Interviewer: A methionine on a helix, flanked by charged residues, marks this site on a winged helix-turn-helix domain-containing protein from the TACK group.

The target is: MPRFPSWYIIYQILKGENRVMTEQEIYEKARAIDPMISISDVEKALMKLELNGKIRVYEGSKKGILNVELAEGTSFLTPDEE

The starting antibody Fv is: VH: EVQLQQSGPVLVKPGASVKISCKASGYGSRLRQVHWVRQSNGKSLEWIGRIFAVDGETSYKHNFKDKASLTVDKSSSTAYMELHSLTSEDSAVYYCARIQRDYWGQGTTLTVSS VL: QAVVTQESALTTSPGETVTLTCRSSTGAVTTSNNVNWVQEKPDHLFTGLIAGTSYRVPGVPARFSGSLIGDKAALTITGAQTEDEAIYFCALLISDLWVFGGGTKLTVL

Co-folded model of the target and the binder:
């Protein structure tokens, strides 16, 4: 049976939680869904999601701790009329 | 806070190869993905490619696939770009960047002279 | 091959609002294009302004904002300052490749 891609699992976690999460929190929740997920899988998934504009990733005050949240992405555009 | 320090300017002859380095330093300096871009003498920016630090996966713009080779050394937080079979048309300023975080290196000037 | 098009030059005055646009030859610009805006100042000084279509990079003045307007990406400078005179590039992710526009030279007089 094919497994879901790690990026999909992580994106569903972020959508369900809808808050700022740390990389470690995401990893823990992702492993509860798929125990085969590694921290490296999470790292790559976050890079793919960030690259595609789905999330924002930034580093906190502690070295190496990543904060993750859904992108404030909207396809809503200001009308061109005025 | 995060700084990308590139290696110094390079002058080489046609046909040579060169390796440009890009070292991340400062708070939060872990490499995650690194992009390489060039600007030729008054021209627009050209994206060359990127590398994921976690597994070394690369992606290149089609015309750079045989020109550039990207690598990363996670332990030193340093990314590298090797440029092959250089011609005078490769003379440019080359930048490393973390596009998603918008940190740019200071640039490396490459001059290929006949 | 995808082409990203920007205005070649725009002129504004201090305190005015100016909008720079960024168009893709492949279709409407969406959030999946992960639009980035970068400022180039003299001596090849590149500074990121906007990532992910609308996220202002930390430290960037609040007068800079990114959005989608119609089929284009837009960088809006609300209350332009003389120090905003620069060249502005957009970059779009298209088919897993980044494509830069030709840049817009903004003059503030």
């Amino acid at each position: 049976m094919p497994r879901f891609p790690s990026w999909y699992i992580i994106y569903q976690i972020l959508k369900g939680e809808n808050r700022v999460m740390t990389e470690q929190e995401i990893y823990e929740k992702a492993r509860a869904i798929d125990p085969m997920i590694s921290i490296s899988d999470v790292e790559k998934a976050l890079m793919k999601l960030e690259l595609n504009g789905k999330i924002r990733v930034y580093e906190g005050s502690k070295k190496g701790i990543l904060n993750v949240e859904l992108a404030e992405g909207t396809s809503f555009l200001t009308p061109d009329e005025e | 806070e995060v700084q990308l320090q590139q290696s110094g300017p390079v002058l080489v002859k046609p046909g040579a190869s060169v390796k440009i380095s890009c070292k991340a330093s400062g708070y939060g300096s872990r490499l995650r993905q690194v992009h390489w871009v060039r600007q030729s003498n008054g021209k627009s920016l050209e994206w060359i490619g990127r590398i994921f630090a976690v597994d070394g996966e690369t992606s290149y713009k089609h015309n750079f696939k045989d020109k550039a080779s990207l690598t990363v050394d996670k332990s030193s937080s340093t990314a590298y770009m090797e440029l092959h079979s250089l011609t005078s048309e490769d003379s440019a300023v080359y930048y490393c960047a973390r596009i998603q975080r918008d940190y740019w290196g200071q640039g490396t000037t490459l001059t290929v002279s006949s | 091959q995808a082409v990203v098009t920007q205005e070649s030059a725009l002129t504004t005055s201090p305190g005015e609002t100016v909008t720079l646009t960024c168009r893709s030859s492949t279709g409407a610009v969406t959030t999946s294009n992960n639009v980035n805006w970068v400022q180039e100042k003299p001596d090849h000084l590149f500074t990121g302004l906007i990532a992910g279509t609308s996220y202002r990079v930390p430290g960037v003045p609040a007068r800079f904002s990114g959005s989608l307007i119609g089929d284009k990406a837009a960088l809006t400078i609300t209350g332009a300052q003389t120090e905003d005179e620069a060249i502005y590039f957009c970059a779009l992710l298209i088919s897993d490749l980044w494509v830069f526009g030709g840049g817009t030279k903004l003059t503030v007089l």

Designer: All structures and outcomes here are computed, and none is backed by measurement. HC and LC mark the antibody's heavy and light chains, each numbered sequentially; residues without a chain label are the target's. The template is the best design so far.

Interviewer: Does HC Arg30Ser with HC Gln33Leu and HC Phe52Asp strengthen the hold?

Designer: No, predicted binding gets weaker. HC Arg30 originally pairs with Glu23, and HC Phe52 rests against Lys44 and Met47. Removing those side chains may hurt, but the new pose is too uncertain to tell.

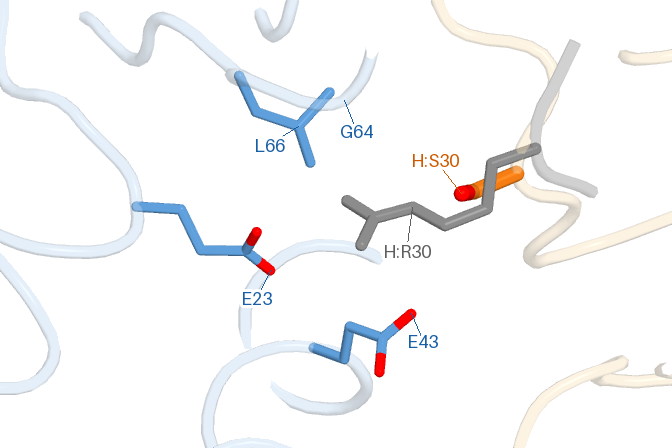
HC Arg30Ser is overlaid on the template's pose, old side chain gray and new orange, with target Glu23, Glu43 and Leu66 in blue. Dashes in these pictures mark polar contacts in a single prediction; the text counts only contacts that most of the models share.

Interviewer: Tell me whether HC Asp55Arg with LC Leu93Tyr and LC Trp98Glu gains or loses affinity.

Designer: It loses predicted affinity. No reliable pose emerges, though arginine could repel Lys44, the salt-bridge partner of HC Asp55. Both LC mutations also replace side chains that touch Leu51.

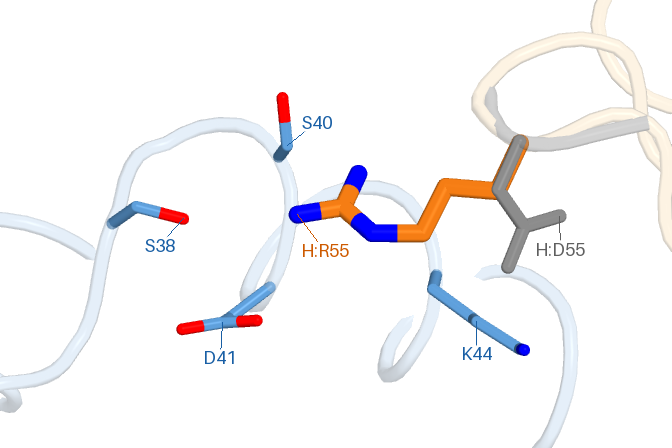
HC Asp55Arg is overlaid on the template's pose near Asp41 and Lys44.

Interviewer: Could LC Asn34Leu and LC Leu93Met give a tighter hold?

Designer: No, the modelled hold stays similar, so the template stands. LC Leu34 touches Leu51 but loses asparagine's hydrogen bonds to the target backbone, and LC Met93 finds no stable partner. The pose shifts, and new HC hydrogen bonds to Glu59 and Gly64 may compensate.

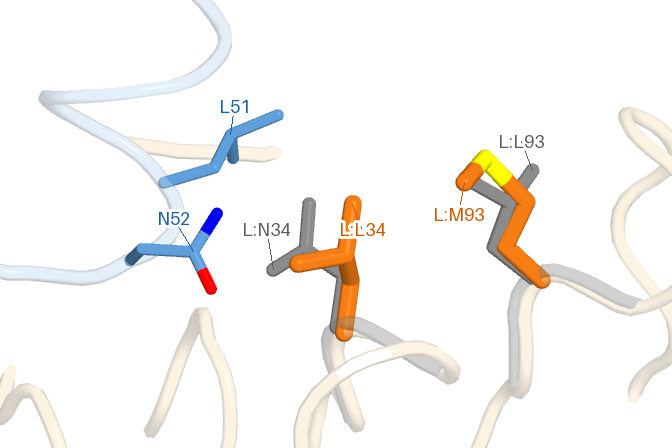
LC Asn34Leu and LC Leu93Met appear by Leu51 and Asn52, with the template overlaid on the new pose.

Interviewer: True or false: the design with HC Gln33Leu, HC Phe52Met and LC Leu93Thr binds less tightly than the template.

Designer: False; it is predicted to bind more tightly, and becomes the template. HC Leu33 packs against Met47, which glutamine only grazes. Flexible HC Met52 keeps Lys44 and Met47 and adds Glu43, while LC Thr93 trades packing against Leu51 for a hydrogen bond to its backbone. The pose shifts too, so no single mutation gets the credit.

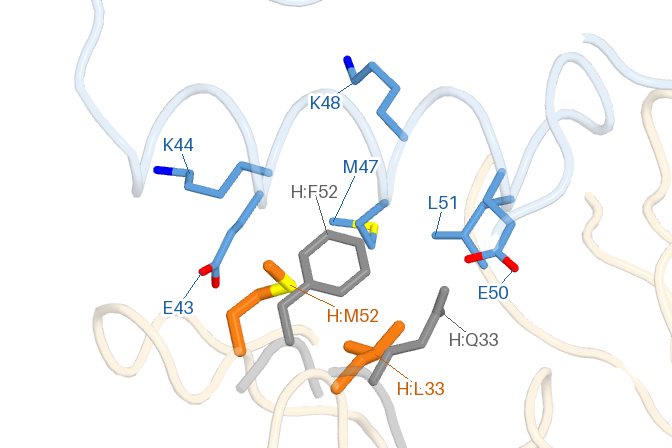
HC Phe52Met and HC Gln33Leu are shown with Lys44, Met47 and Leu51.

Interviewer: HC Tyr27Ser with LC Trp98Thr would impair recognition. True?

Designer: Not true; predicted recognition improves, and both carry forward. HC Ser27 gives up tyrosine's backbone hydrogen bonds along Ser61 to Lys63, and LC Thr98 loses Leu51. Those losses don't explain the gain. Shedding bulky rings may permit the shifted pose, where HC Arg32 reaches Met47 and HC Met52 reaches Lys48.

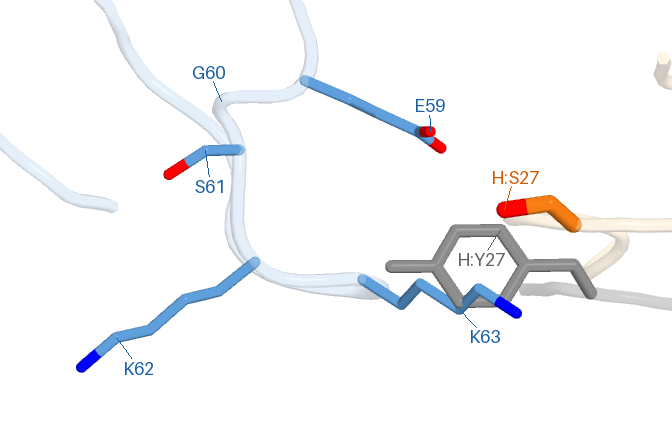
HC Tyr27Ser is shown beside the stretch from Glu59 to Lys63.

Interviewer: Does HC His35Ala with HC Asp55Tyr strengthen binding?

Designer: No, predicted binding gets much weaker, with no dependable pose. In the template, HC His35 only brushes Leu51, whereas HC Asp55 forms a salt bridge with Lys44. Losing that charge is a plausible cause, though the alanine may also matter.

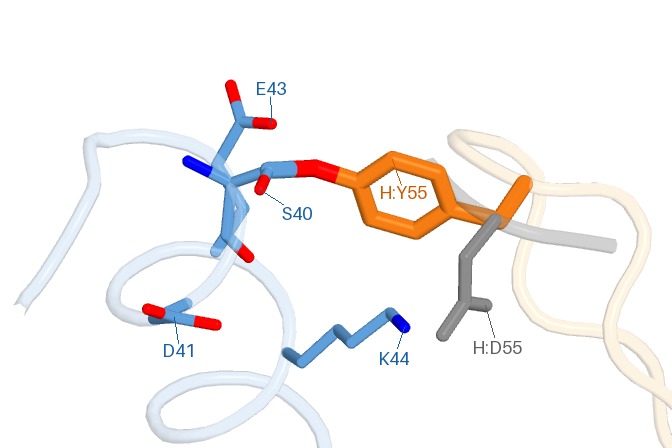
HC Asp55Tyr is shown with Ser40, Asp41 and Lys44.

Interviewer: Tell me whether LC Asp96Trp gains or loses affinity.

Designer: Neither; computed affinity is about unchanged, and the template stays. Aspartate skims Leu51, while tryptophan lies against Lys48 and Asn52. But the pose moves, taking HC Met52 off Lys48 and HC Arg32 off Met47, which may cancel the benefit.

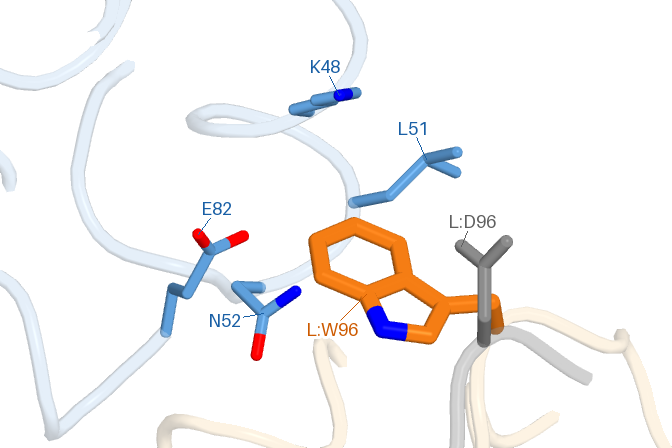
LC Asp96Trp is shown with Lys48, Leu51 and Asn52.

Interviewer: Could HC Ile99Gln give a tighter hold?

Designer: Yes, a tighter predicted hold, making this the template. In CDR-H3, isoleucine has no lasting target contact, whereas glutamine meets Met47, perhaps through its longer reach. HC Leu33 also settles against Met47, and HC Arg32 switches from Glu23 to Glu50, replacing HC Arg101 in that salt bridge.

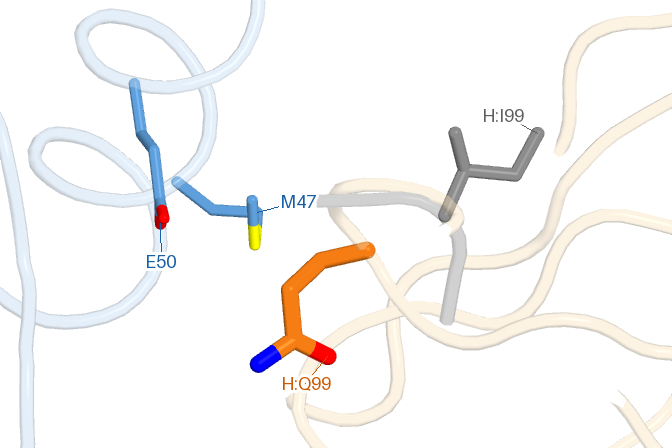
HC Ile99Gln appears by Met47 and Glu50, with the previous template overlaid on the new pose.

Interviewer: True or false: combining HC Val54Ile, HC Gln99Ile and LC Thr93Leu weakens binding.

Designer: True, it is predicted to bind far less tightly. The two reversions remove glutamine's Met47 contact and threonine's hydrogen bond to Leu51. In a shifted pose, HC Ile54 reaches Met47 but leaves Ser40 and Lys44, and HC Glu57 loses its Lys44 salt bridge. Greasier side chains seem a poor substitute here.

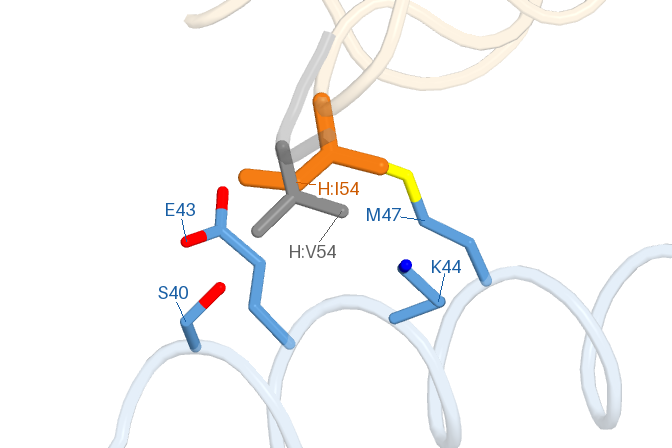
HC Val54Ile is shown with Ser40, Glu43, Lys44 and Met47.

Interviewer: HC Arg30Lys with LC Tyr55Asn would impair recognition. True?

Designer: True, predicted recognition suffers badly. HC Lys30 keeps the Glu43 salt bridge but loses Glu23 and Leu66. LC Asn55 retains Arg56 but lacks tyrosine's contacts with Ala71 and Glu72. This design alone cannot separate their effects.

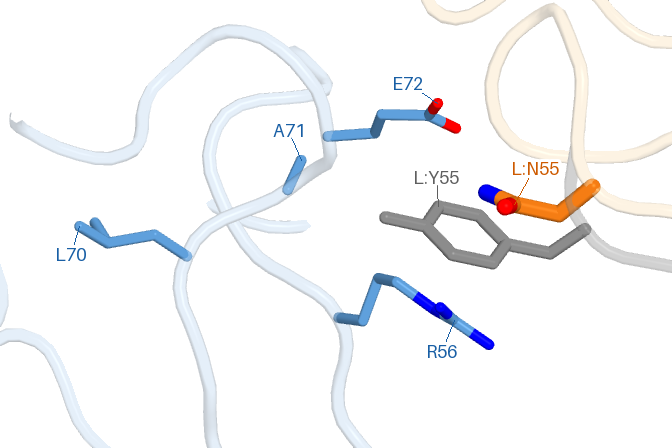
LC Tyr55Asn is shown with Arg56, Ala71 and Glu72.

Interviewer: Does LC Tyr55Asn with LC Leu97Ala strengthen the hold?

Designer: No, predicted binding stays roughly where it was, and neither is kept. LC Asn55 scarcely reaches Arg56, and LC position 97 has no consistent contact either way. A new hydrogen bond from the HC Gly28 backbone to Glu59 may offset the lost ring.

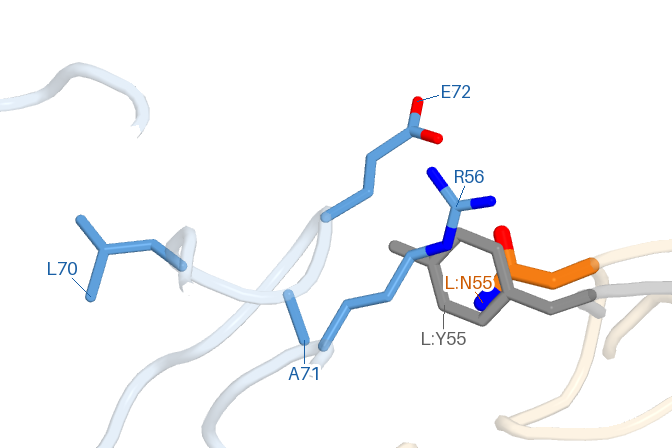
LC Tyr55Asn appears beside Arg56, Leu70 and Glu72.

Interviewer: Tell me whether LC Tyr55Asn alone gains or loses affinity.

Designer: Neither; expected affinity is essentially unchanged, so the template keeps tyrosine. Asparagine touches Arg56, and the HC Gly28 bond appears again. The ring's contacts with Ala71 and Glu72 look dispensable in this template.

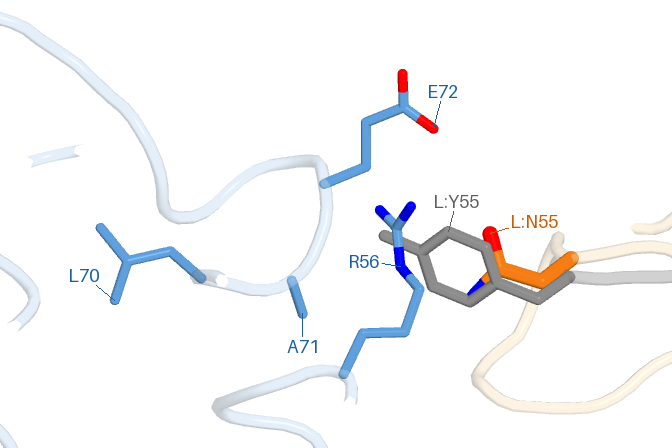
LC Tyr55Asn is drawn with Arg56 and Leu70 to Glu72.

Interviewer: Could HC Gln99Tyr, LC Asn34Ile and LC Thr93Glu tighten the hold?

Designer: No, the modelled hold is far looser. The pose shifts, with HC Tyr99 meeting Leu51 instead of Met47. Both LC hydrogen bonds to the Leu51 backbone disappear, consistent with neither isoleucine nor charged glutamate having a side-chain donor.

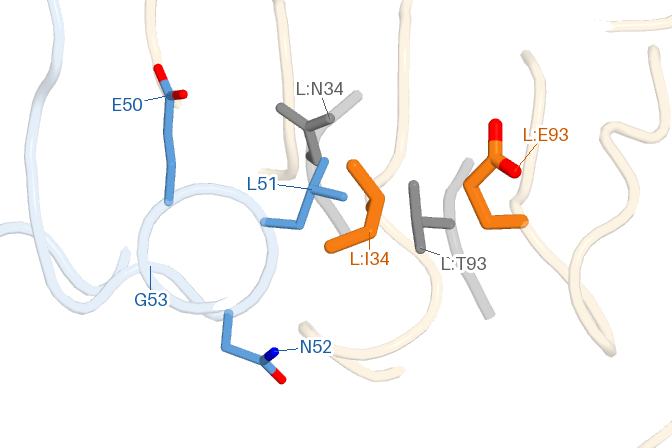
LC Asn34Ile and LC Thr93Glu are shown with Glu50 to Gly53.

Interviewer: True or false: the design with HC Val54Met, LC Ser32Arg and LC Asn34Ile binds less tightly.

Designer: True, far less tightly in the prediction. The template fits HC Val54 against Ser40, Glu43 and Lys44, while LC Ser32 hydrogen-bonds to Lys54 and LC Asn34 to Leu51. Crowding, charge repulsion or lost bonds could contribute, but there is no trustworthy pose to check.

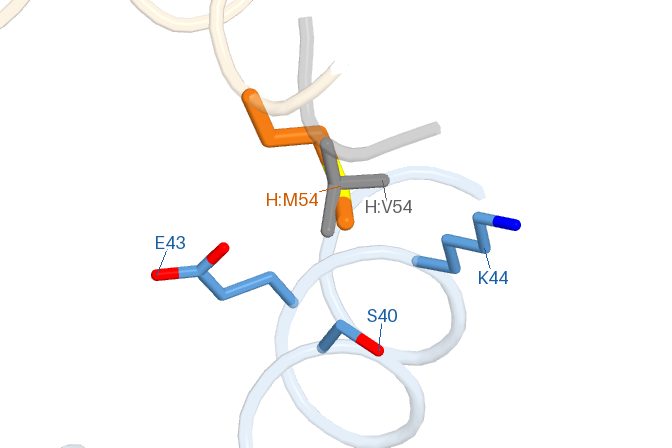
HC Val54Met is shown with Ser40, Glu43 and Lys44.

Interviewer: HC Arg30Tyr, LC Ser54Asn and LC Thr93Val would impair recognition. True?

Designer: True, computed recognition falls sharply. HC Tyr30 loses arginine's salt bridges, and LC Val93, shaped like threonine but without its hydroxyl, loses the Leu51 bond. LC Asn54 gains a hydrogen bond to Arg56 and contact with Phe76, apparently too little to compensate.

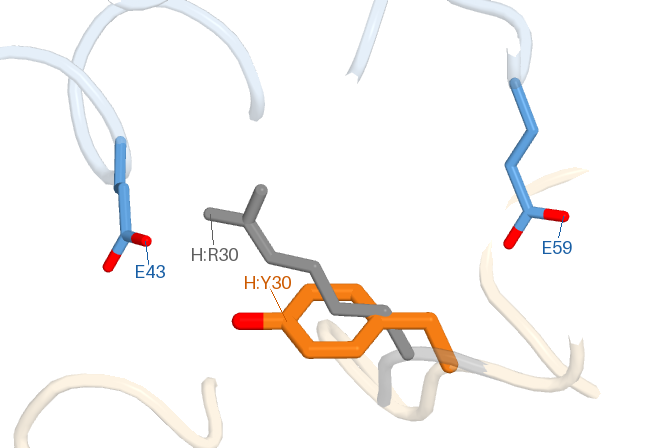
HC Arg30Tyr appears by Glu43 and Glu59, with the template overlaid on the new pose.

Interviewer: Does HC Arg30Lys alone strengthen binding?

Designer: No, predicted binding gets weaker. Lysine again keeps Glu43 but loses Glu23 and Leu66, suggesting that arginine's broad, forked head matters beyond its charge. The drop is larger alongside LC Tyr55Asn, so that tyrosine may count once the HC grip loosens.

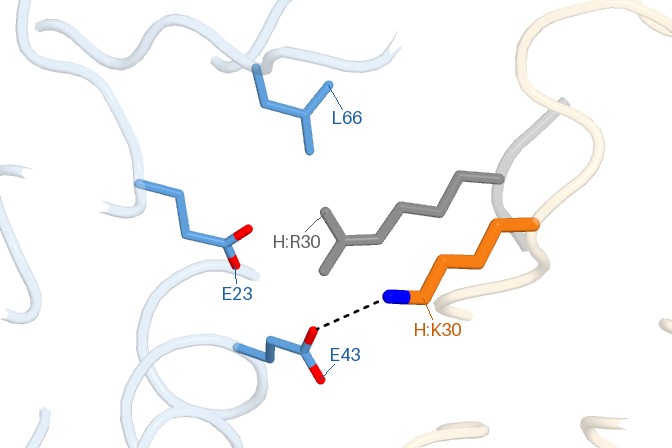
HC Arg30Lys is shown with Glu23, Glu43 and Leu66.

Interviewer: Which design comes out best overall?

Designer: The one carrying HC Tyr27Ser, HC Gln33Leu, HC Phe52Met, HC Ile99Gln, LC Leu93Thr and LC Trp98Thr. It is predicted to bind far better than the start, with a confidently modelled interface.

Its sequence is: VH: EVQLQQSGPVLVKPGASVKISCKASGSGSRLRLVHWVRQSNGKSLEWIGRIMAVDGETSYKHNFKDKASLTVDKSSSTAYMELHSLTSEDSAVYYCARQQRDYWGQGTTLTVSS VL: QAVVTQESALTTSPGETVTLTCRSSTGAVTTSNNVNWVQEKPDHLFTGLIAGTSYRVPGVPARFSGSLIGDKAALTITGAQTEDEAIYFCALTISDLTVFGGGTKLTVL

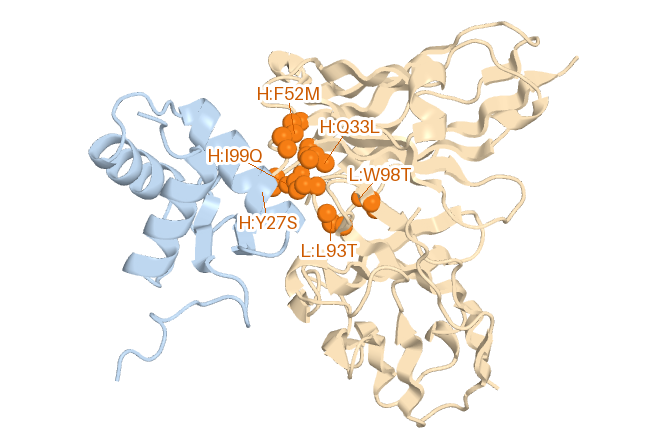
The whole complex shows the target in pale blue and the antibody in pale orange, with mutated side chains as orange spheres.

Interviewer: What does this target want from a binder?

Designer: The predictions favor surrounding Met47 with HC Leu33, HC Met52 and HC Gln99, though only glutamine's benefit is isolated. Around that patch, they favor complementary charges: HC Arg30 for Glu23 and Glu43, HC Arg32 for Glu50, and HC Asp55 and HC Glu57 for Lys44. Compact HC Val54 sits against the helix, while the small polar LC Asn34 and LC Thr93 hydrogen-bond to the Leu51 backbone.

They also prefer small residues at HC 27 and LC 98, changed together, and show no gain from a large ring at LC 96. They argue against replacing HC Arg30, even with lysine, and against combinations that remove the HC Asp55 charge, enlarge HC Val54 or strip this design's hydrogen bonds to Leu51.